# Recognition of a bacterial NadR/Ttd14 AAA domain protein by a minibinder

The target is a bacterial NadR/Ttd14 AAA domain-containing protein.

Target sequence: MRIAVSGSHSLGKSTLVRDFHERYPEFVIEDEPYRFLAAQGERIHFAERASQRCNMLMTQHAIARINAARNTRPDMNVICDRSCLDFIPYSEYARAMGGSEGVPASERRTTLEVRADMQEKRDLKYPSDITAAAIERLWTTVLDSNALHSYDVIVFLPLTGDPAVDPAMENDGIRSVENFYRTWIDRAFKRLYREELPARCAVTCRVVEITGNRRERVTALAQVVADVENGN

Starting binder sequence: GEDEELAEFLRLQEREMAEILRIAGEDVDFAFDLQFAFIGRFKVRYGERLRSNPRFRAALGRHVDRFLAHYAEVERRAQ

Structure prediction before any mutation:
Amino acid sequence: MRIAVSGSHSLGKSTLVRDFHERYPEFVIEDEPYRFLAAQGERIHFAERASQRCNMLMTQHAIARINAARNTRPDMNVICDRSCLDFIPYSEYARAMGGSEGVPASERRTTLEVRADMQEKRDLKYPSDITAAAIERLWTTVLDSNALHSYDVIVFLPLTGDPAVDPAMENDGIRSVENFYRTWIDRAFKRLYREELPARCAVTCRVVEITGNRRERVTALAQVVADVENGN
Amino acid sequence: GEDEELAEFLRLQEREMAEILRIAGEDVDFAFDLQFAFIGRFKVRYGERLRSNPRFRAALGRHVDRFLAHYAEVERRAQ
Repeated sequence: MRIAVSGSHSLGKSTLVRDFHERYPEFVIEDEPYRFLAAQGERIHFAERASQRCNMLMTQHAIARINAARNTRPDMNVICDRSCLDFIPYSEYARAMGGSEGVPASERRTTLEVRADMQEKRDLKYPSDITAAAIERLWTTVLDSNALHSYDVIVFLPLTGDPAVDPAMENDGIRSVENFYRTWIDRAFKRLYREELPARCAVTCRVVEITGNRRERVTALAQVVADVENGN
Repeated sequence: GEDEELAEFLRLQEREMAEILRIAGEDVDFAFDLQFAFIGRFKVRYGERLRSNPRFRAALGRHVDRFLAHYAEVERRAQ
């Protein structure tokens, strides 16, 4: 059984992965792609500093890992922290902000220029700094790799808007900005799973949204796994 | 001083919120893009104050929370 836990940062993906492994120790944990790439000397950056190159490398790594797992150890149970799709929403974020690590401040667009450009290009959701073609290449890389047929289950953890359910972030001003960033990325994940993926692919894996507290998430995932194993 | 700078910070936040509502209206994705650009500008302009003064942090937090609450309501009505 090959499971990926997908969604925005700070929504409890790593917690669910660890809690599920603790309850079902036959599931081996596959860490986030950035940990492997960083260990190999790659400089990996996130949020407004993410680059097309870094996101493609993480996508290719996730693809290679899940395809290798299917092809060489198909009986092994694995739970992954992120799916190979996870870097598409982060690329959309980076495109919207025009950010690349290492761009000199003199080459960055001012907030006024960004505002004017966005208003002029209202029908284009993303500024010109990162092209729709680059995001399309991520989609093509995933779809052509057959990685979506190597997963048995993809679990999407959405932000619900319910403070009783959503993981809390302390509000000290700076963390409010981080909550805005989490919300933006979550909106991109919702478009990915609810609109883009169904439009592009008849996936063979079970794609599910899971909500609830830590215990409820483990129980729900275990039920999905049982359903898939029973052919339901 | 800092009091005058905070007053300006608050005025800029009100102006940006009004402008987002005018430009994006109920286009939630576009509103988020505009707000993100404004937050980036505020982090550059007021970064030292945001690190050193909890009143600036609290003001930014209220602004962000107001934006999120407004656009969550916009989405709820659209469903």

All structures and outcomes here are computed predictions, with no laboratory measurement behind them.

## Helix 1 and the aromatic face of helix 2

The first mutant carries E19R, in helix 1 of the binder, where the glutamate has no steady contact with the target. The predicted consequence is stronger binding, and this mutant becomes the current lead. R19 forms a salt bridge with target E113, and elsewhere binder F30 comes to rest against target R108. Reversing the charge probably helps by offering an acidic target residue a complementary partner.

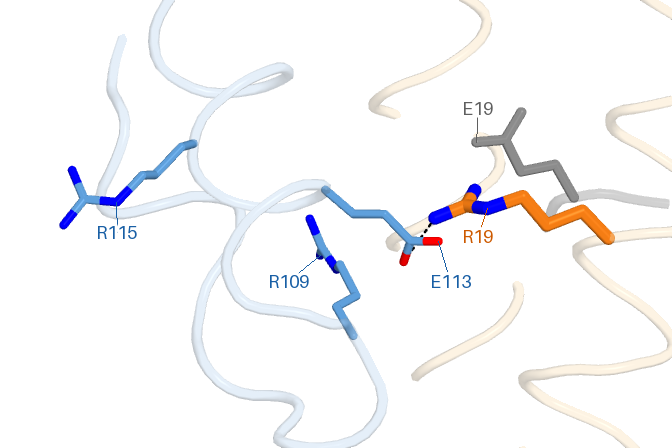
Binder substitution E19R, with the old side chain in gray, the new one in orange, and target R109, E113 and R115 in blue. These views use one predicted model apiece and draw its polar contacts as dashes; the text goes by what most predictions agree on, which may be fewer bonds.

F32I replaces a helix 2 phenylalanine that lies against target F180, T183, W184 and R187. The computed call is far worse, and F32 stays. The mutant cannot be placed on the target with confidence, so its contacts are unknown. Isoleucine is also nonpolar, which suggests that this site needs the reach and flat face of a ring as well as hydrophobicity.

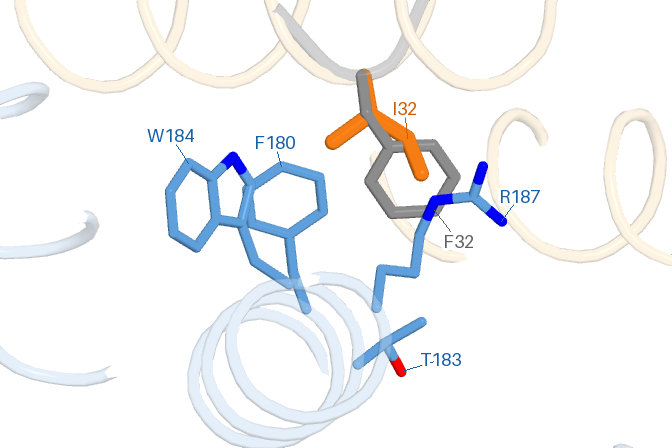
F32I, with the mutant laid onto the earlier design's pose beside target F180, T183, W184 and R187.

R19V exchanges the helix 1 arginine that pairs with target E113 for a small nonpolar residue. Carrying R19V, the modelled complex appears less stable than that of the current lead, so arginine is kept. No reliable binding geometry emerges. Neither valine nor the original glutamate can form a salt bridge with E113, so the benefit of E19R seems to come from adding arginine and not merely from removing an acid.

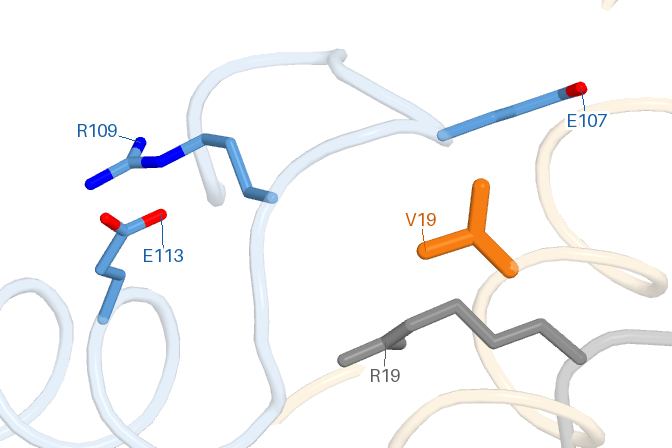
R19V, shown with target E107, R109 and E113.

## Nonpolar and charged contacts along helices 2 and 3

L60R puts a charge in binder helix 3, where the leucine touches target V177. This mutant is predicted to engage the target less strongly than the current lead does, and it is set aside. Its position on the target is uncertain. A likely cost is that arginine must shed water to approach a valine that offers no polar partner in return.

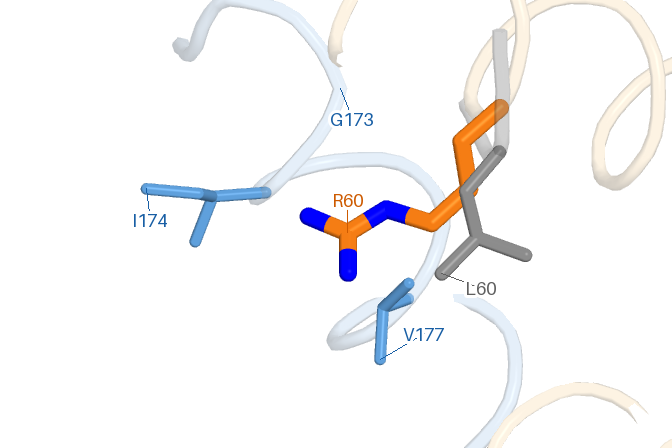
L60R, shown with target G173, I174 and V177.

D29Y alters the helix 2 aspartate that forms a salt bridge with target R187. The predicted consequence is greatly weakened binding, and the current lead stands. There is no dependable structure from which to read the tyrosine's contacts. Its hydroxyl can form hydrogen bonds, but presumably cannot stand in for a negative charge facing arginine.

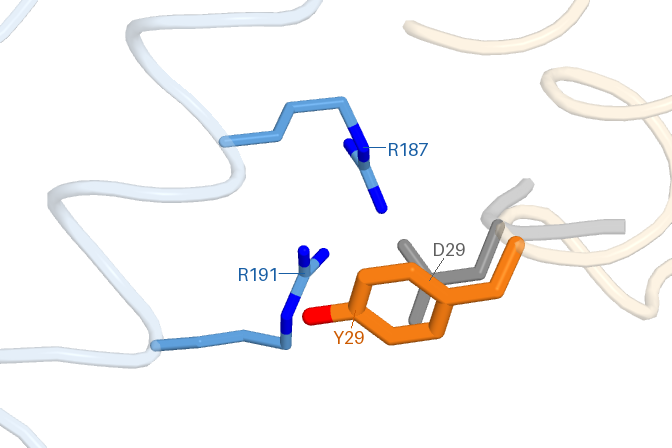
D29Y, shown with target R187 and R191.

L34E introduces an acid at a helix 2 position where leucine only grazes target R109. The call from the prediction is worse, so L34 remains. Glutamate might seem a natural partner for that arginine, but the mutant has no well-defined placement, and the slight original contact does not explain the loss. A nearby opposite charge is no guarantee of a useful salt bridge.

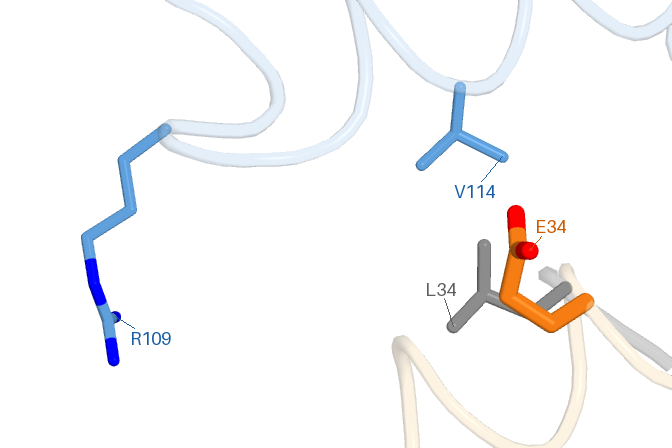
L34E, shown with target R109 and V114.

I39A shortens a helix 2 side chain that leans on target F180. With I39A, the computed complex looks far less stable than that of the current lead, and the substitution is dropped. The binder no longer takes up a clear position. Alanine's methyl group probably falls short of F180, leaving part of the ring uncovered.

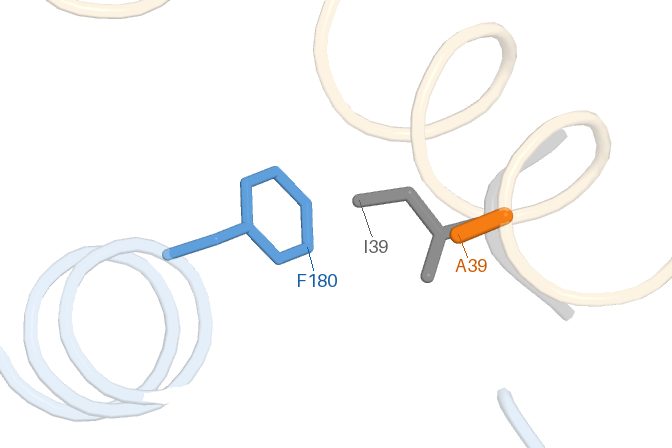
I39A, shown with target F180.

D29W returns to the binder aspartate paired with target R187, this time with tryptophan. The mutant is expected to hold the target much less strongly than the current lead does, so D29 is retained. Its contacts cannot be assigned reliably. Tyrosine and tryptophan both remove the charge and add bulk, so the lost salt bridge is a plausible common cause, although crowding could contribute too.

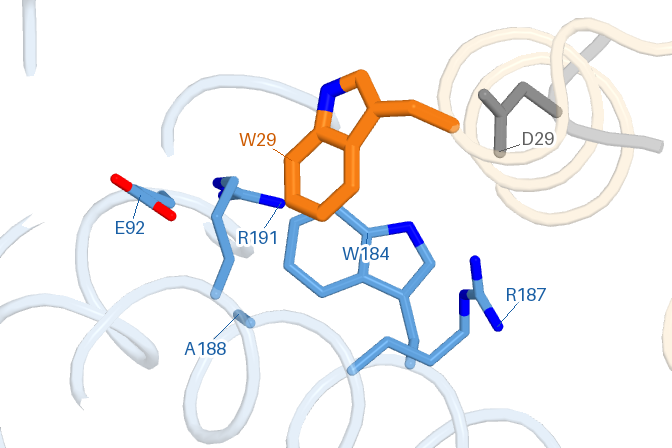
D29W, shown with target E92, W184, R187, A188 and R191.

## The target surface from G173 to R187

R57E reverses the charge of a helix 3 arginine that rests against I174 in a target loop. Its modelled consequence is weakened binding, and it is not carried forward. The prediction leaves the arrangement of the two proteins unresolved. Because the original contact is packing, the arginine's long hydrocarbon stem may suit I174 better than the shorter glutamate does, though an effect of charge cannot be excluded.

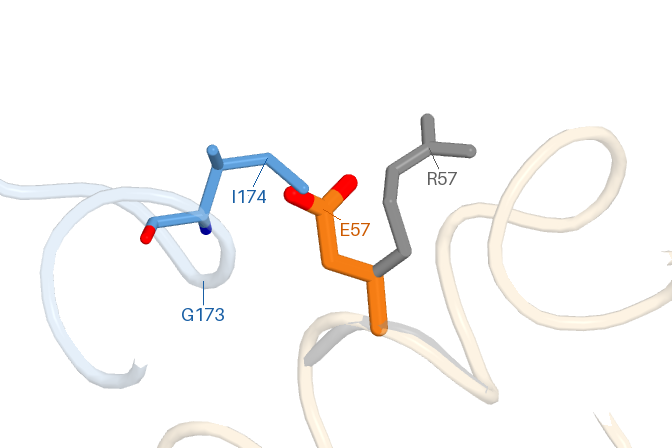
R57E, with the mutant laid onto the earlier design's pose beside target G173 and I174.

F67H swaps one ring for another in helix 3, where the binder's phenylalanine meets target F180. The predicted verdict is far worse, and F67 stays. No trustworthy picture of the complex results. Histidine is smaller and more polar, so the contact seems to need a broad nonpolar surface that aromatic character alone does not supply.

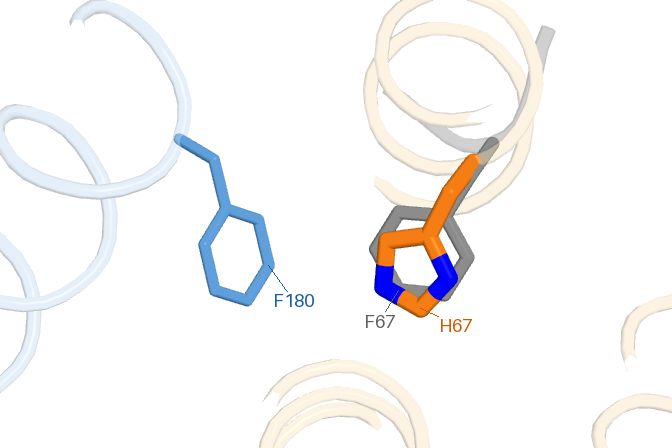
F67H, shown with target F180.

G61Y adds a large side chain where a helix 3 glycine just brushes target G173 and S176. Bearing G61Y, the complex is predicted to be much less stable than that of the current lead, which keeps its glycine. Where the tyrosine would sit is unclear. The helix probably passes too close to the target to admit a ring, so a light contact need not mean spare room.

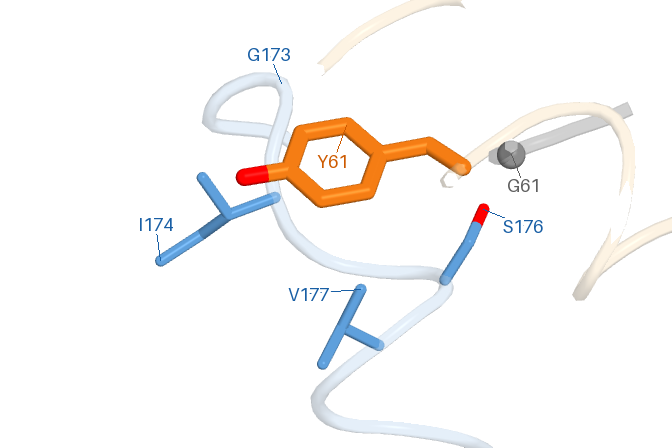
G61Y, shown with target G173, I174, S176 and V177.

F32D puts a short acid in place of the helix 2 ring that contacts target F180, T183, W184 and R187. In the prediction, this mutant engages the target far less strongly than the current lead does, and it is discarded. It finds no convincing binding mode, despite the positive charge of R187 nearby. Since a nonpolar and a charged replacement both fare badly, the likeliest explanation is loss of the ring's extensive packing.

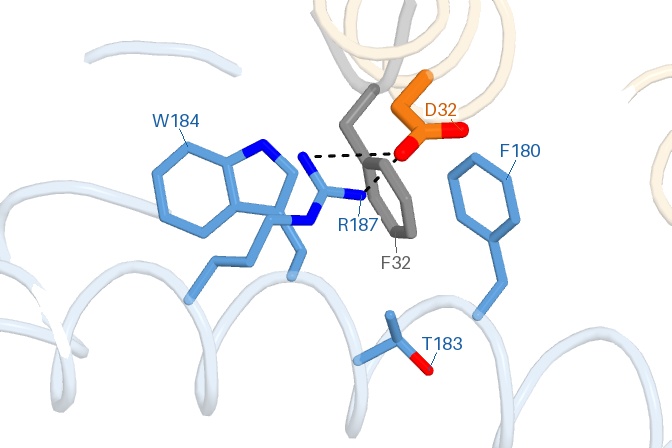
F32D, shown with target F180, T183, W184 and R187.

## The rim of the interface

F30R replaces a helix 2 phenylalanine that lies against target R108 and R109. The predicted consequence is greatly strengthened binding, and E19R/F30R becomes the current lead. R30 itself has no steady partner on the target. Instead the binder shifts, so that its V64 gains contact with target V177 while its D27 loses a salt bridge with target R108. Removing the ring may free the binder to settle into a better position, but the contacts alone do not explain so large a gain.

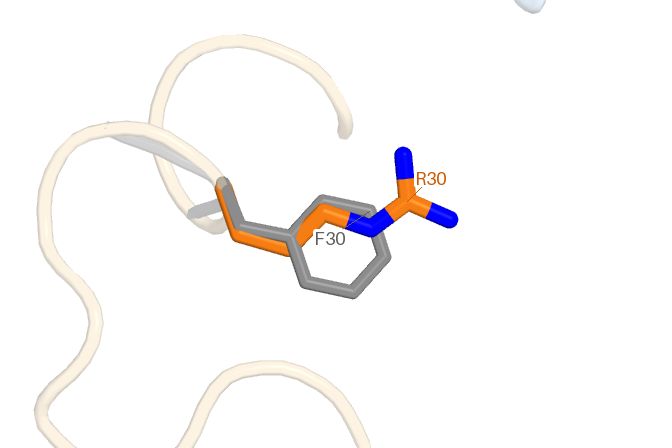
F30R, with the old binder laid onto the new pose and no target residue close enough to be drawn.

A72L enlarges a helix 3 alanine that makes no consistent contact with the target. The computed call is about the same, and the current lead keeps A72. The leucine does reach target T183. A small patch of packing against a partly polar residue apparently adds little.

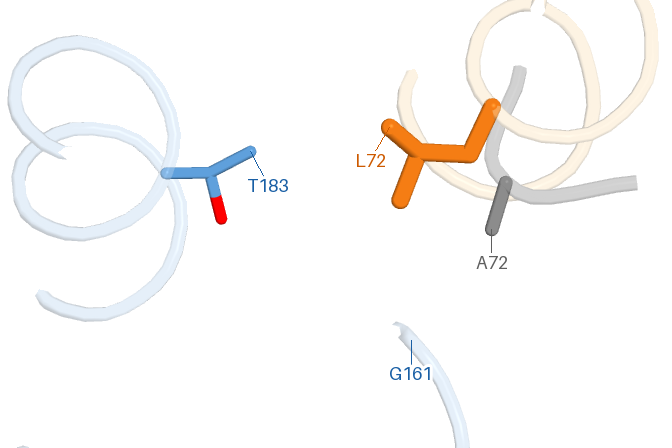
A72L, shown with target G161 and T183.

## Helix 2 and the target surface from Y93 to V103

A37F places a ring on helix 2, at another alanine without a lasting target contact. Carrying A37F, the modelled complex appears less stable than that of the current lead, so alanine is retained. The new phenylalanine lies against G102 and V103 in a target loop. Accommodating its bulk may disturb the fit elsewhere by more than these contacts repay.

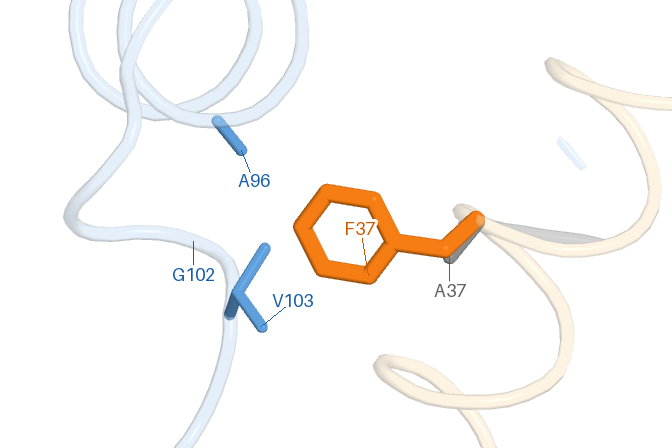
A37F, with the old binder laid onto the new pose beside target A96, G102 and V103.

F36A removes a helix 2 ring that touches target Y93, A96, M97, F180 and W184. This mutant is predicted to engage the target far more strongly than the current lead does, and it takes over as lead. A36 keeps all of those contacts except the one with W184, and the binder shifts. Binder R15 gains a salt bridge with target E107, binder R19 a hydrogen bond to the backbone of target G102, and binder R30 a salt bridge with target E101. The phenylalanine plausibly acts as a wedge, and a methyl group lets the surfaces close until the arginines reach these partners.

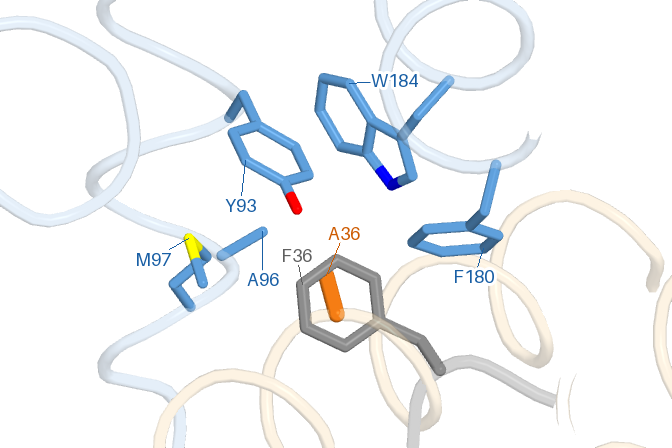
F36A, shown with target Y93, A96, M97, F180 and W184.

## The interface as a whole

The best design overall is E19R/F30R/F36A, which ranks far above the starting binder and has a confidently predicted interface.

Final binder sequence: GEDEELAEFLRLQEREMARILRIAGEDVDRAFDLQAAFIGRFKVRYGERLRSNPRFRAALGRHVDRFLAHYAEVERRAQ

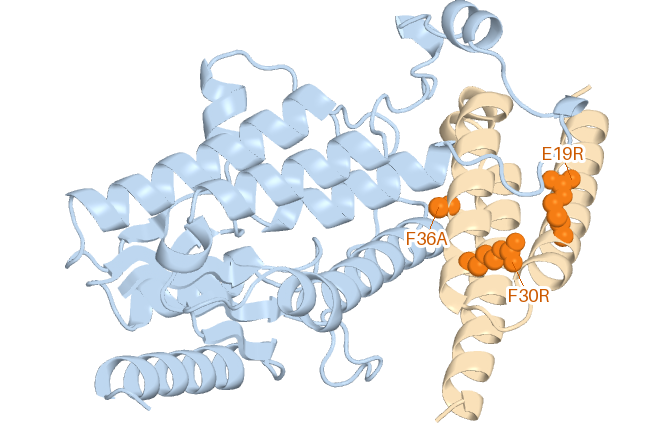
The whole final complex, with the target in pale blue, the binder in pale orange, and the side chains that differ from the start as orange spheres.

The predictions favor a nonpolar core around target F180, formed by phenylalanines at binder positions 32 and 67 and isoleucine at 39. Beside it, binder L60 covers target V177, and binder R57 lies against target I174. Leucine is also preferred to glutamate at binder position 34. Other binder positions do better small, with alanine at 36 and 37 and glycine at 61.

Around the core, the predictions favor complementary charges. Binder D29 faces target R187 and R191, while binder R15 and R30 pair with target E107 and E101, respectively. Arginine is the best residue tried at binder position 19, although its partner changes as the binder moves.

The changes to avoid are shrinking the core side chains at 32, 39 and 67, putting polar or charged groups at 32, 60 or 67, reversing the charge at 57, and placing bulky rings at 29, 36, 37 or 61. As modelled, this target rewards side chains that let the whole binder seat well, even when they touch less of the target themselves.